The surface covered by the binder ran along an extended strand near the N terminus of the target, the thiosulfate sulfurtransferase GlpE from Thermodesulfobacteriota, and continued onto a neighbouring patch formed by a helix, several loops and another strand. The binder was a 64-residue minibinder with three strands and a helix. All structures and binding outcomes described here were computed, and none was measured experimentally.

Target sequence: MAMQSCPHRIFILNVRHVGEGMNATITPQELQDMLAANTATVCDVRRLADYEADPRTIPGAAWHDPDQVDEWAAQLPKDKPVAIYCVRGGSVSKSVQAALGQKGFDVQYVEGGLAAWDEAHK

Starting binder sequence: SYYIINIMVELEPGRYLYIYIRYRPREGRYRAYAYFSKDMERYRPRYEDYVRRVTELVLRRLFQ

Predicted starting complex, target first:
């Protein structure tokens, strides 16, 4: 689709609707696309015990303690959306998403967490 | 409720501008985040108006 007044080709890669009252999630593939384009700050928010048991992260992610959101959120750039993940995309991701959202971040969490990411990258 | 839109602009072969948009139609407001491929971050100030104009063009086309 050619856009008038623009000398460059513009590609709309996706359009997603997030309904009222729903948590904003991303799939492992959507996270892969954001990582390749470097369009998100990616935070591993697994509980400390889970991180220590398996200290590898999704490439480009940094681990941040989900019990210390107030501390590390203050250091995050506000000019990028935030993608978070925990082990399986459950209560920890939902809690951190809510906390970051209250601080004004655009936050999505990986549906199915690190487990789903690993399954997608066998 | 809101929309998330991901855009890629090919500025030239091997040089891309990616735009992530969060658009709230009820409020008529959006946030747009831009990233340039490879070592193009130094060009960001040069393209800020362009990012805004592309974003508004796309939103008008999709939701007009």
């Amino acid at each position: 689709m050619a856009m008038q007044s623009c000398p460059h080709r513009i590609f709309i890669l996706n359009v997603r609707h997030v309904g009222e009252g729903m948590n904003a999630t991303i799939t492992p593939q959507e996270l892969q696309d954001m990582l390749a384009a470097n369009t998100a700050t990616v935070c591993d928010v697994r509980r400390l015990a889970d991180y220590e048991a398996d200290p590898r992260t999704i490439p480009g992610a940094a681990w941040h303690d989900p019990d210390q959101v107030d501390e590390w959120a203050a250091q995050l750039p506000k000019d990028k959306p935030v993608a978070i993940y925990c082990v399986r995309g459950g209560s920890v991701s939902k809690s951190v998403q809510a906390a970051l959202g209250q601080k004004g971040f655009d936050v999505q969490y990986v549906e199915g967490g690190l487990a789903a990411w690993d399954e997608a990258h066998k | 409720s809101y929309y998330i839109i991901n855009i890629m602009v090919e500025l030239e072969p091997g040089r891309y501008l990616y735009i992530y948009i969060r658009y709230r139609p009820r409020e008529g407001r959006y946030r747009a985040y831009a990233y340039f491929s490879k070592d193009m971050e130094r060009y960001r100030p040069r393209y800020e108006d362009y990012v805004r104009r592309v974003t508004e063009l796309v939103l008008r086309r999709l939701f007009q």

In the starting model, the binder's first strand paired with the target through backbone hydrogen bonds extending from target R9 to V18. On the second and third strands, binder Y18, Y20, Y33 and Y35 covered the patch around target M34, T39 and P81, while binder R22 and R31 formed salt bridges with target D106. The binder helix lay against target M3, C6, H8, I10 and I12. Each mutant was built from, and compared with, the best design available at that point, termed the template.

For N6T, the predicted change in binding was essentially nil. Binder N6, on the first strand, had formed backbone hydrogen bonds with target L13 and N14 and a side-chain hydrogen bond with N14. Threonine kept the backbone pairing but gave up the side-chain bond and rested against L13 instead, which suggested that this bond was replaceable. The starting design remained the template.

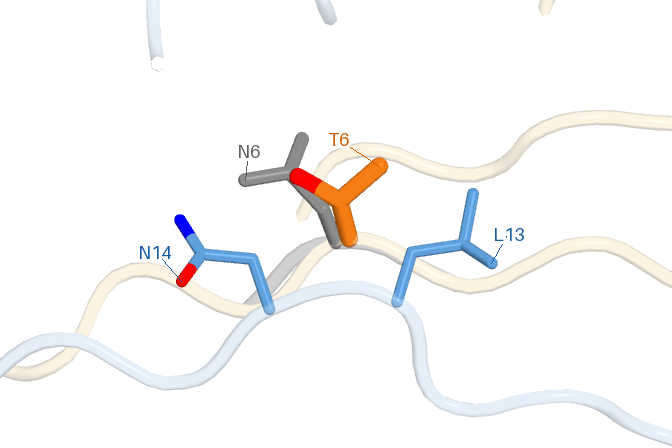
Binder substitution N6T beside target L13 and N14, with the old side chain in gray, the new one in orange and target residues in blue. These views use one predicted model apiece and draw its polar contacts as dashes; some don't hold up in repeat predictions, and the text doesn't count them.

Next to the template, the Y35S mutant was predicted to bind about equally well. The tyrosine, on the third strand, had lain against target N38 and T39. The much smaller serine still touched N38 and hydrogen-bonded to the backbone of target A37 and N38, while binder I4 and Y20 lost contacts with target Q108. Gains and losses may have cancelled, and the substitution was not kept.

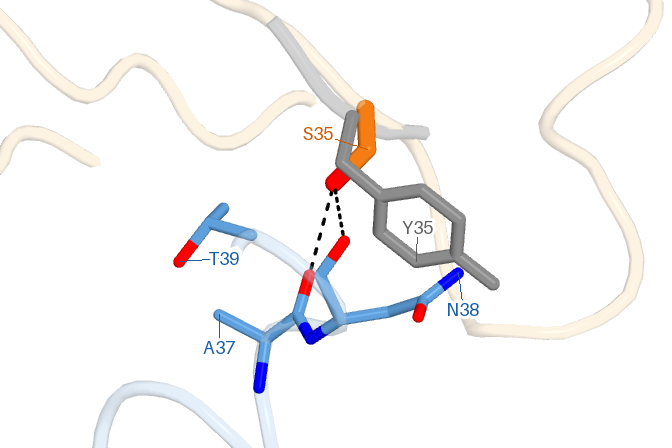
Binder substitution Y35S with target A37, N38 and T39.

According to the prediction, T55I made the binder better at holding the target. Neither residue at this helix position made a steady contact with the target. Elsewhere, binder Y3 gained a contact with target V15, but several interactions disappeared, including the salt bridge from binder R26 to target E20. These changes did not explain the gain, although a more hydrophobic side chain might have helped the helix settle against the binder's own sheet. T55I was carried forward.

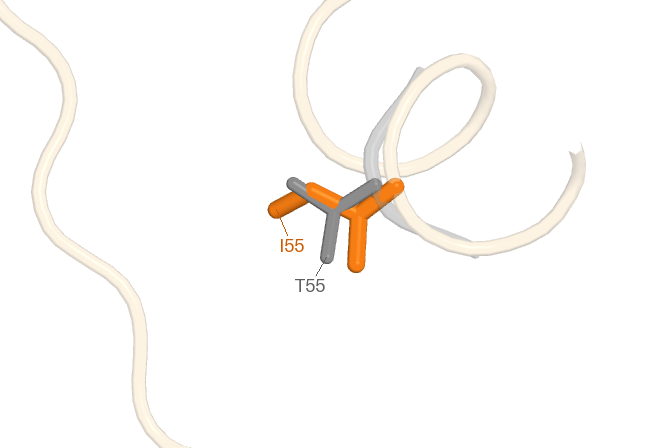
Binder substitution T55I, with no target residue near enough to be drawn.

With I21L, predicted binding weakened. This second-strand position had no steady contact with the target before or after, yet the binder shifted its placement. Binder Y18 parted from target A37 and T39 and binder I4 from target Q108, while binder S1 regained a hydrogen bond to target H17. Isoleucine's branching at the beta carbon suits strands, so leucine may have altered the sheet that presented these side chains. I21 was retained.

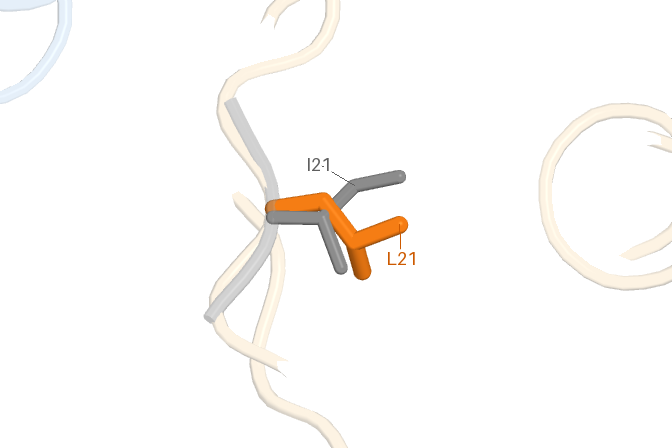
Binder substitution I21L, with the old binder superimposed on the new pose and no target residue close enough to be shown.

In the D39G mutant, modelled recognition of the target improved over the template. The position lay in a binder loop, and neither residue engaged the target. Binder R22 recovered its packing against target D106 and binder Y3 lost its contact with target V15, an exchange that offered no clear explanation. Glycine can adopt backbone angles unfavourable to other residues and may have eased the turn leading into the helix. D39G joined T55I in the template.

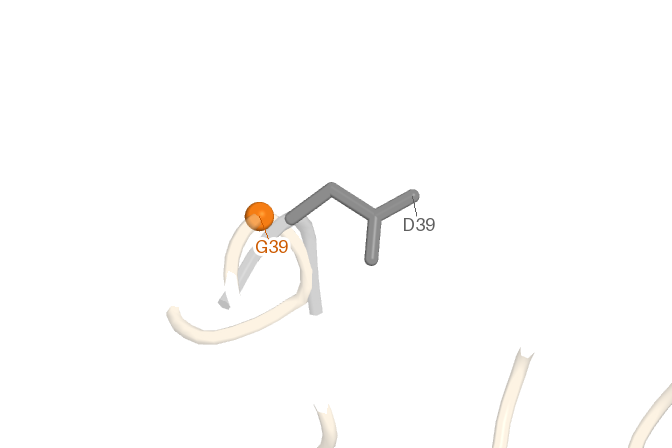
Binder substitution D39G, with no target residue within drawing distance.

As a variant of the template, V54D was predicted to be a far weaker binder. Binder V54, on the helix, had made a nonpolar contact with target I10. Aspartate stayed against I10 and formed a hydrogen bond to target H8, while binder Y50 lost its own bond to H8 and its contact with target C6. The cost of placing a charge against a hydrophobic side chain probably outweighed the new bond, and the substitution was discarded.

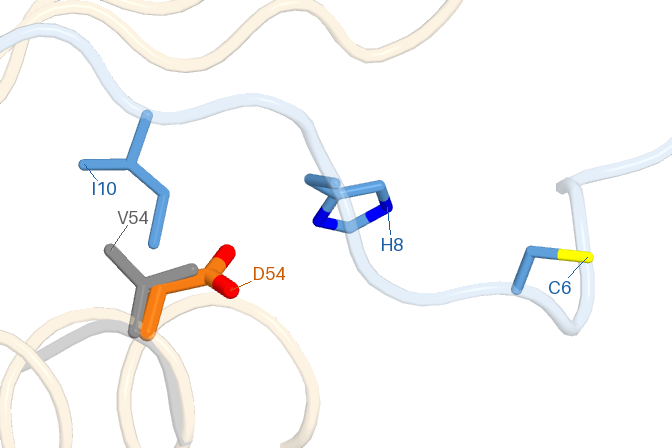
Binder substitution V54D with target C6, H8 and I10.

For Y43E, the computed change in binding was a large decrease. Neither tyrosine nor glutamate at this helix position touched the target consistently. Binder L62 lost a contact with target V15, whereas binder Y20 and R26 gained polar interactions with target Q108 and E20, respectively. The contacts did not account for so large a loss, and one possibility was that the aromatic ring supported the binder's own fold. The template kept Y43.

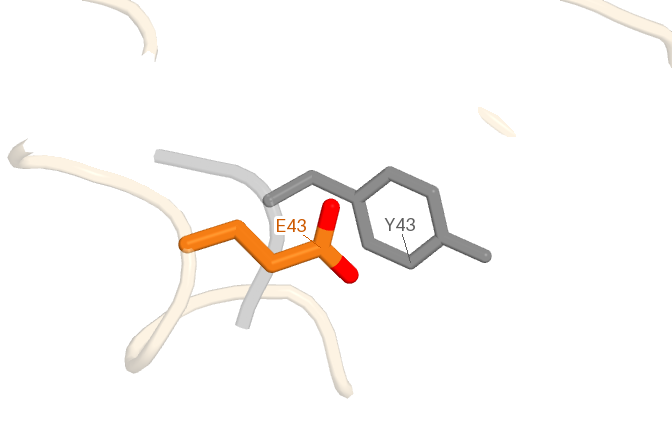
Binder substitution Y43E, with no target residue close enough to appear.

Compared with the template, the Y35A mutant was predicted to bind the target better. In this background, binder Y35 had packed against target T39 and K80 and hydrogen-bonded to the backbone of target D79. Alanine kept only the T39 contact, so the improvement came with fewer interactions. The ring may have fitted awkwardly between the target loops. Small size alone was not a sufficient explanation, because serine had brought no gain, although it was more polar and was tested on an earlier template. Y35A was carried forward with D39G and T55I.

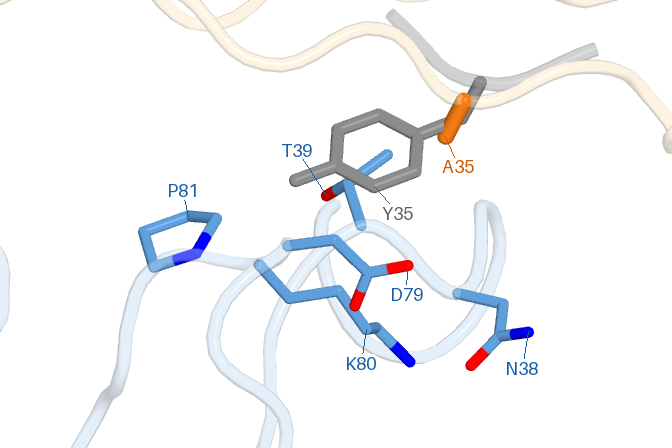
Binder substitution Y35A with target N38, T39, D79, K80 and P81.

According to the prediction, Y3F left the binder about as good at holding the target as before. Binder Y3, on the first strand, had lain against target V15 and H17, and phenylalanine retained the H17 contact alone. The hydroxyl group therefore seemed to contribute little as long as the ring remained. The template was unchanged.

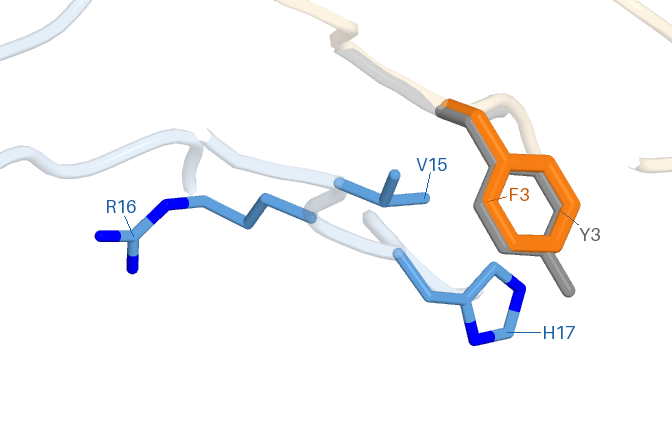
Binder substitution Y3F with target V15, R16 and H17.

With V54F, predicted binding held steady. Where valine had touched only target I10, phenylalanine also reached target C6 and H8, and binder I7 and L57 gained contacts with target I12 and C6, respectively. However, binder Y50 lost its hydrogen bond to H8, and binder A35 parted from target T39. Taken with V54D, this suggested that the site accepted extra nonpolar bulk much more readily than a negative charge. Valine was retained.

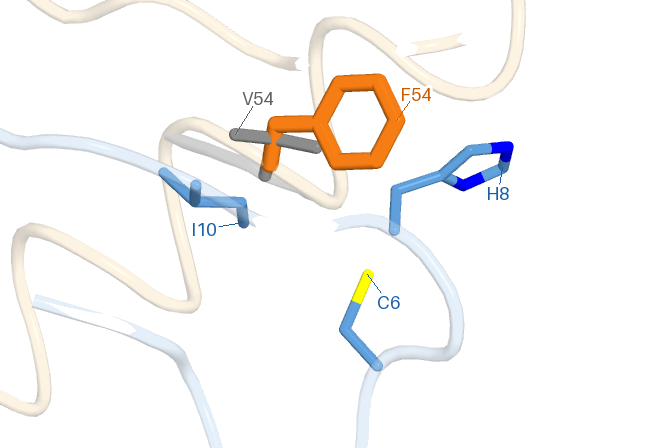
Binder substitution V54F with target C6, H8 and I10.

In the Y33L mutant, computed recognition of the target was far poorer than in the template. Binder Y33, on the third strand, had spread across target D79, K80, P81 and D106 and hydrogen-bonded to D106. Leucine touched only target T39 and P81, and nearby binder R31 lost its bond to the backbone of target G104. A broad ring tipped with a hydroxyl appeared well matched to this partly polar patch, though the mutant did not separate the roles of the two features. Y33 stayed in place.

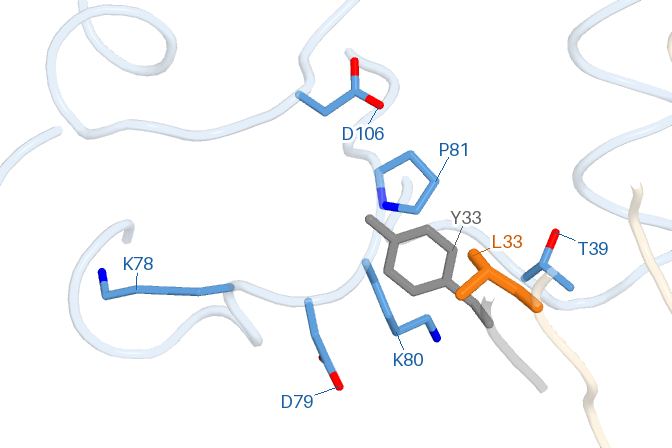
Binder substitution Y33L with target T39, K78, D79, K80, P81 and D106.

As a variant of the template, Y2T was a much weaker binder in the prediction. At the start of the first strand, threonine preserved both the backbone pairing and the packing that tyrosine had made with target V18. Binder S1 lost its contact with target G19, and binder Y18 its contact with target T39. The short side chain may have covered V18 less fully than the ring, loosening this end of the strand. The substitution was dropped.

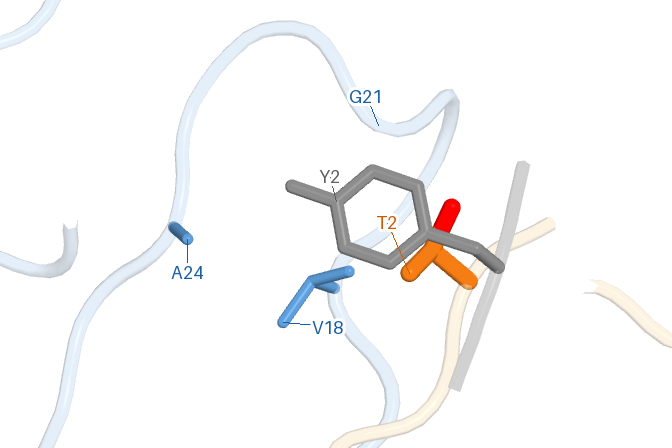
Binder substitution Y2T with target V18, G21 and A24.

For N6Y, the modelled change in binding was negligible. Tyrosine maintained the backbone bonds to target L13 and N14, but traded asparagine's side-chain interactions with N14 for packing against target L13, M34 and T39 and a hydrogen bond to T39. There was evidently room for a large neutral residue, although filling it brought no net advantage. N6 was retained.

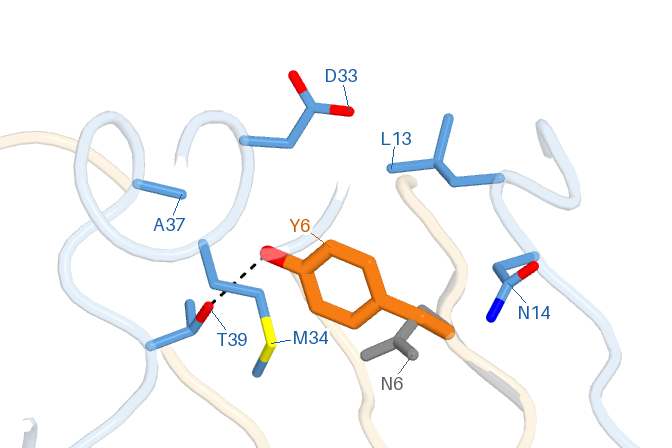
Binder substitution N6Y with target L13, N14, D33, M34, A37 and T39.

Next to the template, the Y2Q mutant was predicted to bind far worse. Glutamine kept the backbone pairing with target V18 but no longer packed against it, and binder S1 again lost its contact with target G19. Threonine had also fared poorly while still touching V18, so the likelier common cause was removal of the large aromatic surface. The template kept Y2.

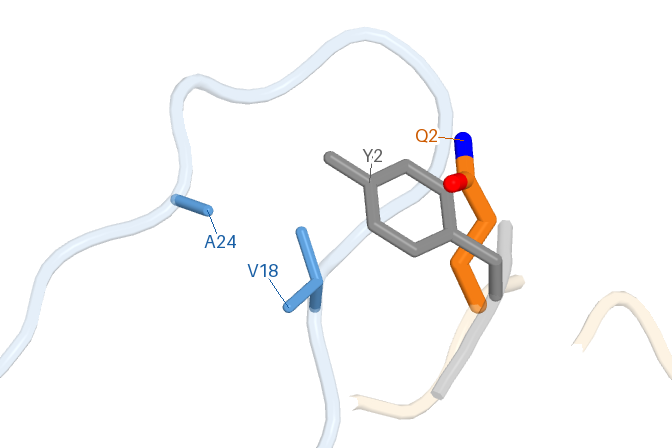
Binder substitution Y2Q with target V18 and A24.

According to the prediction, R22K made the binder neither appreciably better nor worse at holding the target. On the second strand, lysine preserved arginine's salt bridge with target D106 without its additional packing, and binder A35 lost its contact with target T39. Either positive side chain appeared adequate opposite this aspartate, and arginine was left in place.

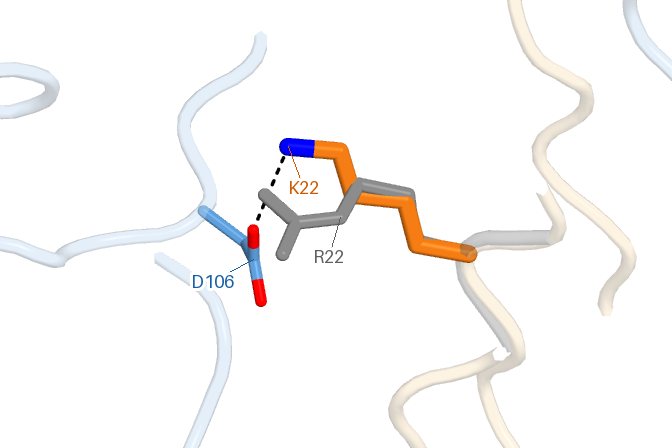
Binder substitution R22K with target D106.

With N6D, predicted binding weakened sharply. Aspartate kept the backbone pairing with target L13 and N14 and still touched N14, but the side-chain hydrogen bond was lost. Binder Y33 also lost its bond to target D106, and binder I4 and Y18 parted from target Q108 and T39, respectively. Because threonine and tyrosine had given up the N14 bond without penalty, the more plausible cause was a negative charge in a partly nonpolar site. The substitution was not kept.

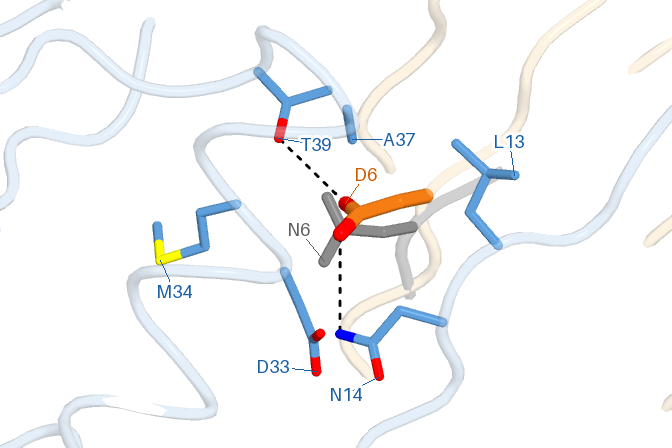
Binder substitution N6D with target L13, N14, D33, M34, A37 and T39.

In the L57A mutant, predicted recognition of the target was poorer than in the template. Binder L57, on the helix, had only grazed target M3, C6 and I10, and alanine made no lasting contact at all. Even this light nonpolar coverage may have been useful, or the leucine may have supported packing within the binder. L57 was retained.

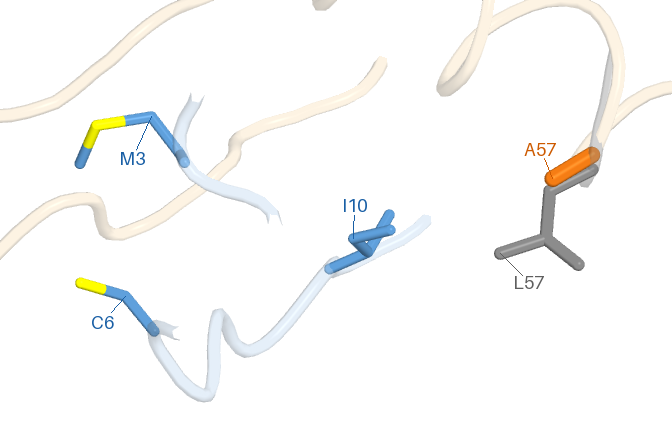
Binder substitution L57A with target M3, C6 and I10.

The best design overall was Y35A/D39G/T55I, which was predicted to bind far better than the starting design and had a confidently modelled interface.

Final binder sequence: SYYIINIMVELEPGRYLYIYIRYRPREGRYRAYAAFSKGMERYRPRYEDYVRRVIELVLRRLFQ

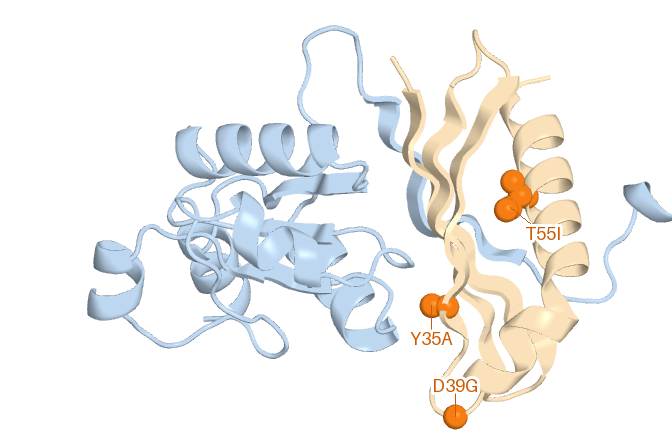
The complete final complex, with the target in pale blue, the binder in pale orange and the substituted positions of Y35A/D39G/T55I as orange spheres.

Taken together, the predictions favoured a binder whose first strand paired with the target from R9 to V18, with a large aromatic residue at binder position 2 against target V18 and a tyrosine at binder position 33 spanning target D79 to P81 and D106. On the binder helix, they favoured nonpolar side chains facing target I10 and its neighbours: valine or phenylalanine at position 54, and leucine over alanine at 57. Binder position 6 accepted neutral residues of quite different sizes, position 3 either tyrosine or phenylalanine, and position 22 either arginine or lysine opposite target D106, while position 35 did best with alanine. Away from direct contact, the preferred binder residues were I21, G39, Y43 and I55, possibly through their effects on the fold. The changes to avoid in the binder, according to the predictions, were a negative charge at position 6, 43 or 54, loss of the ring at position 2 or 33, leucine at position 21 and truncation of L57.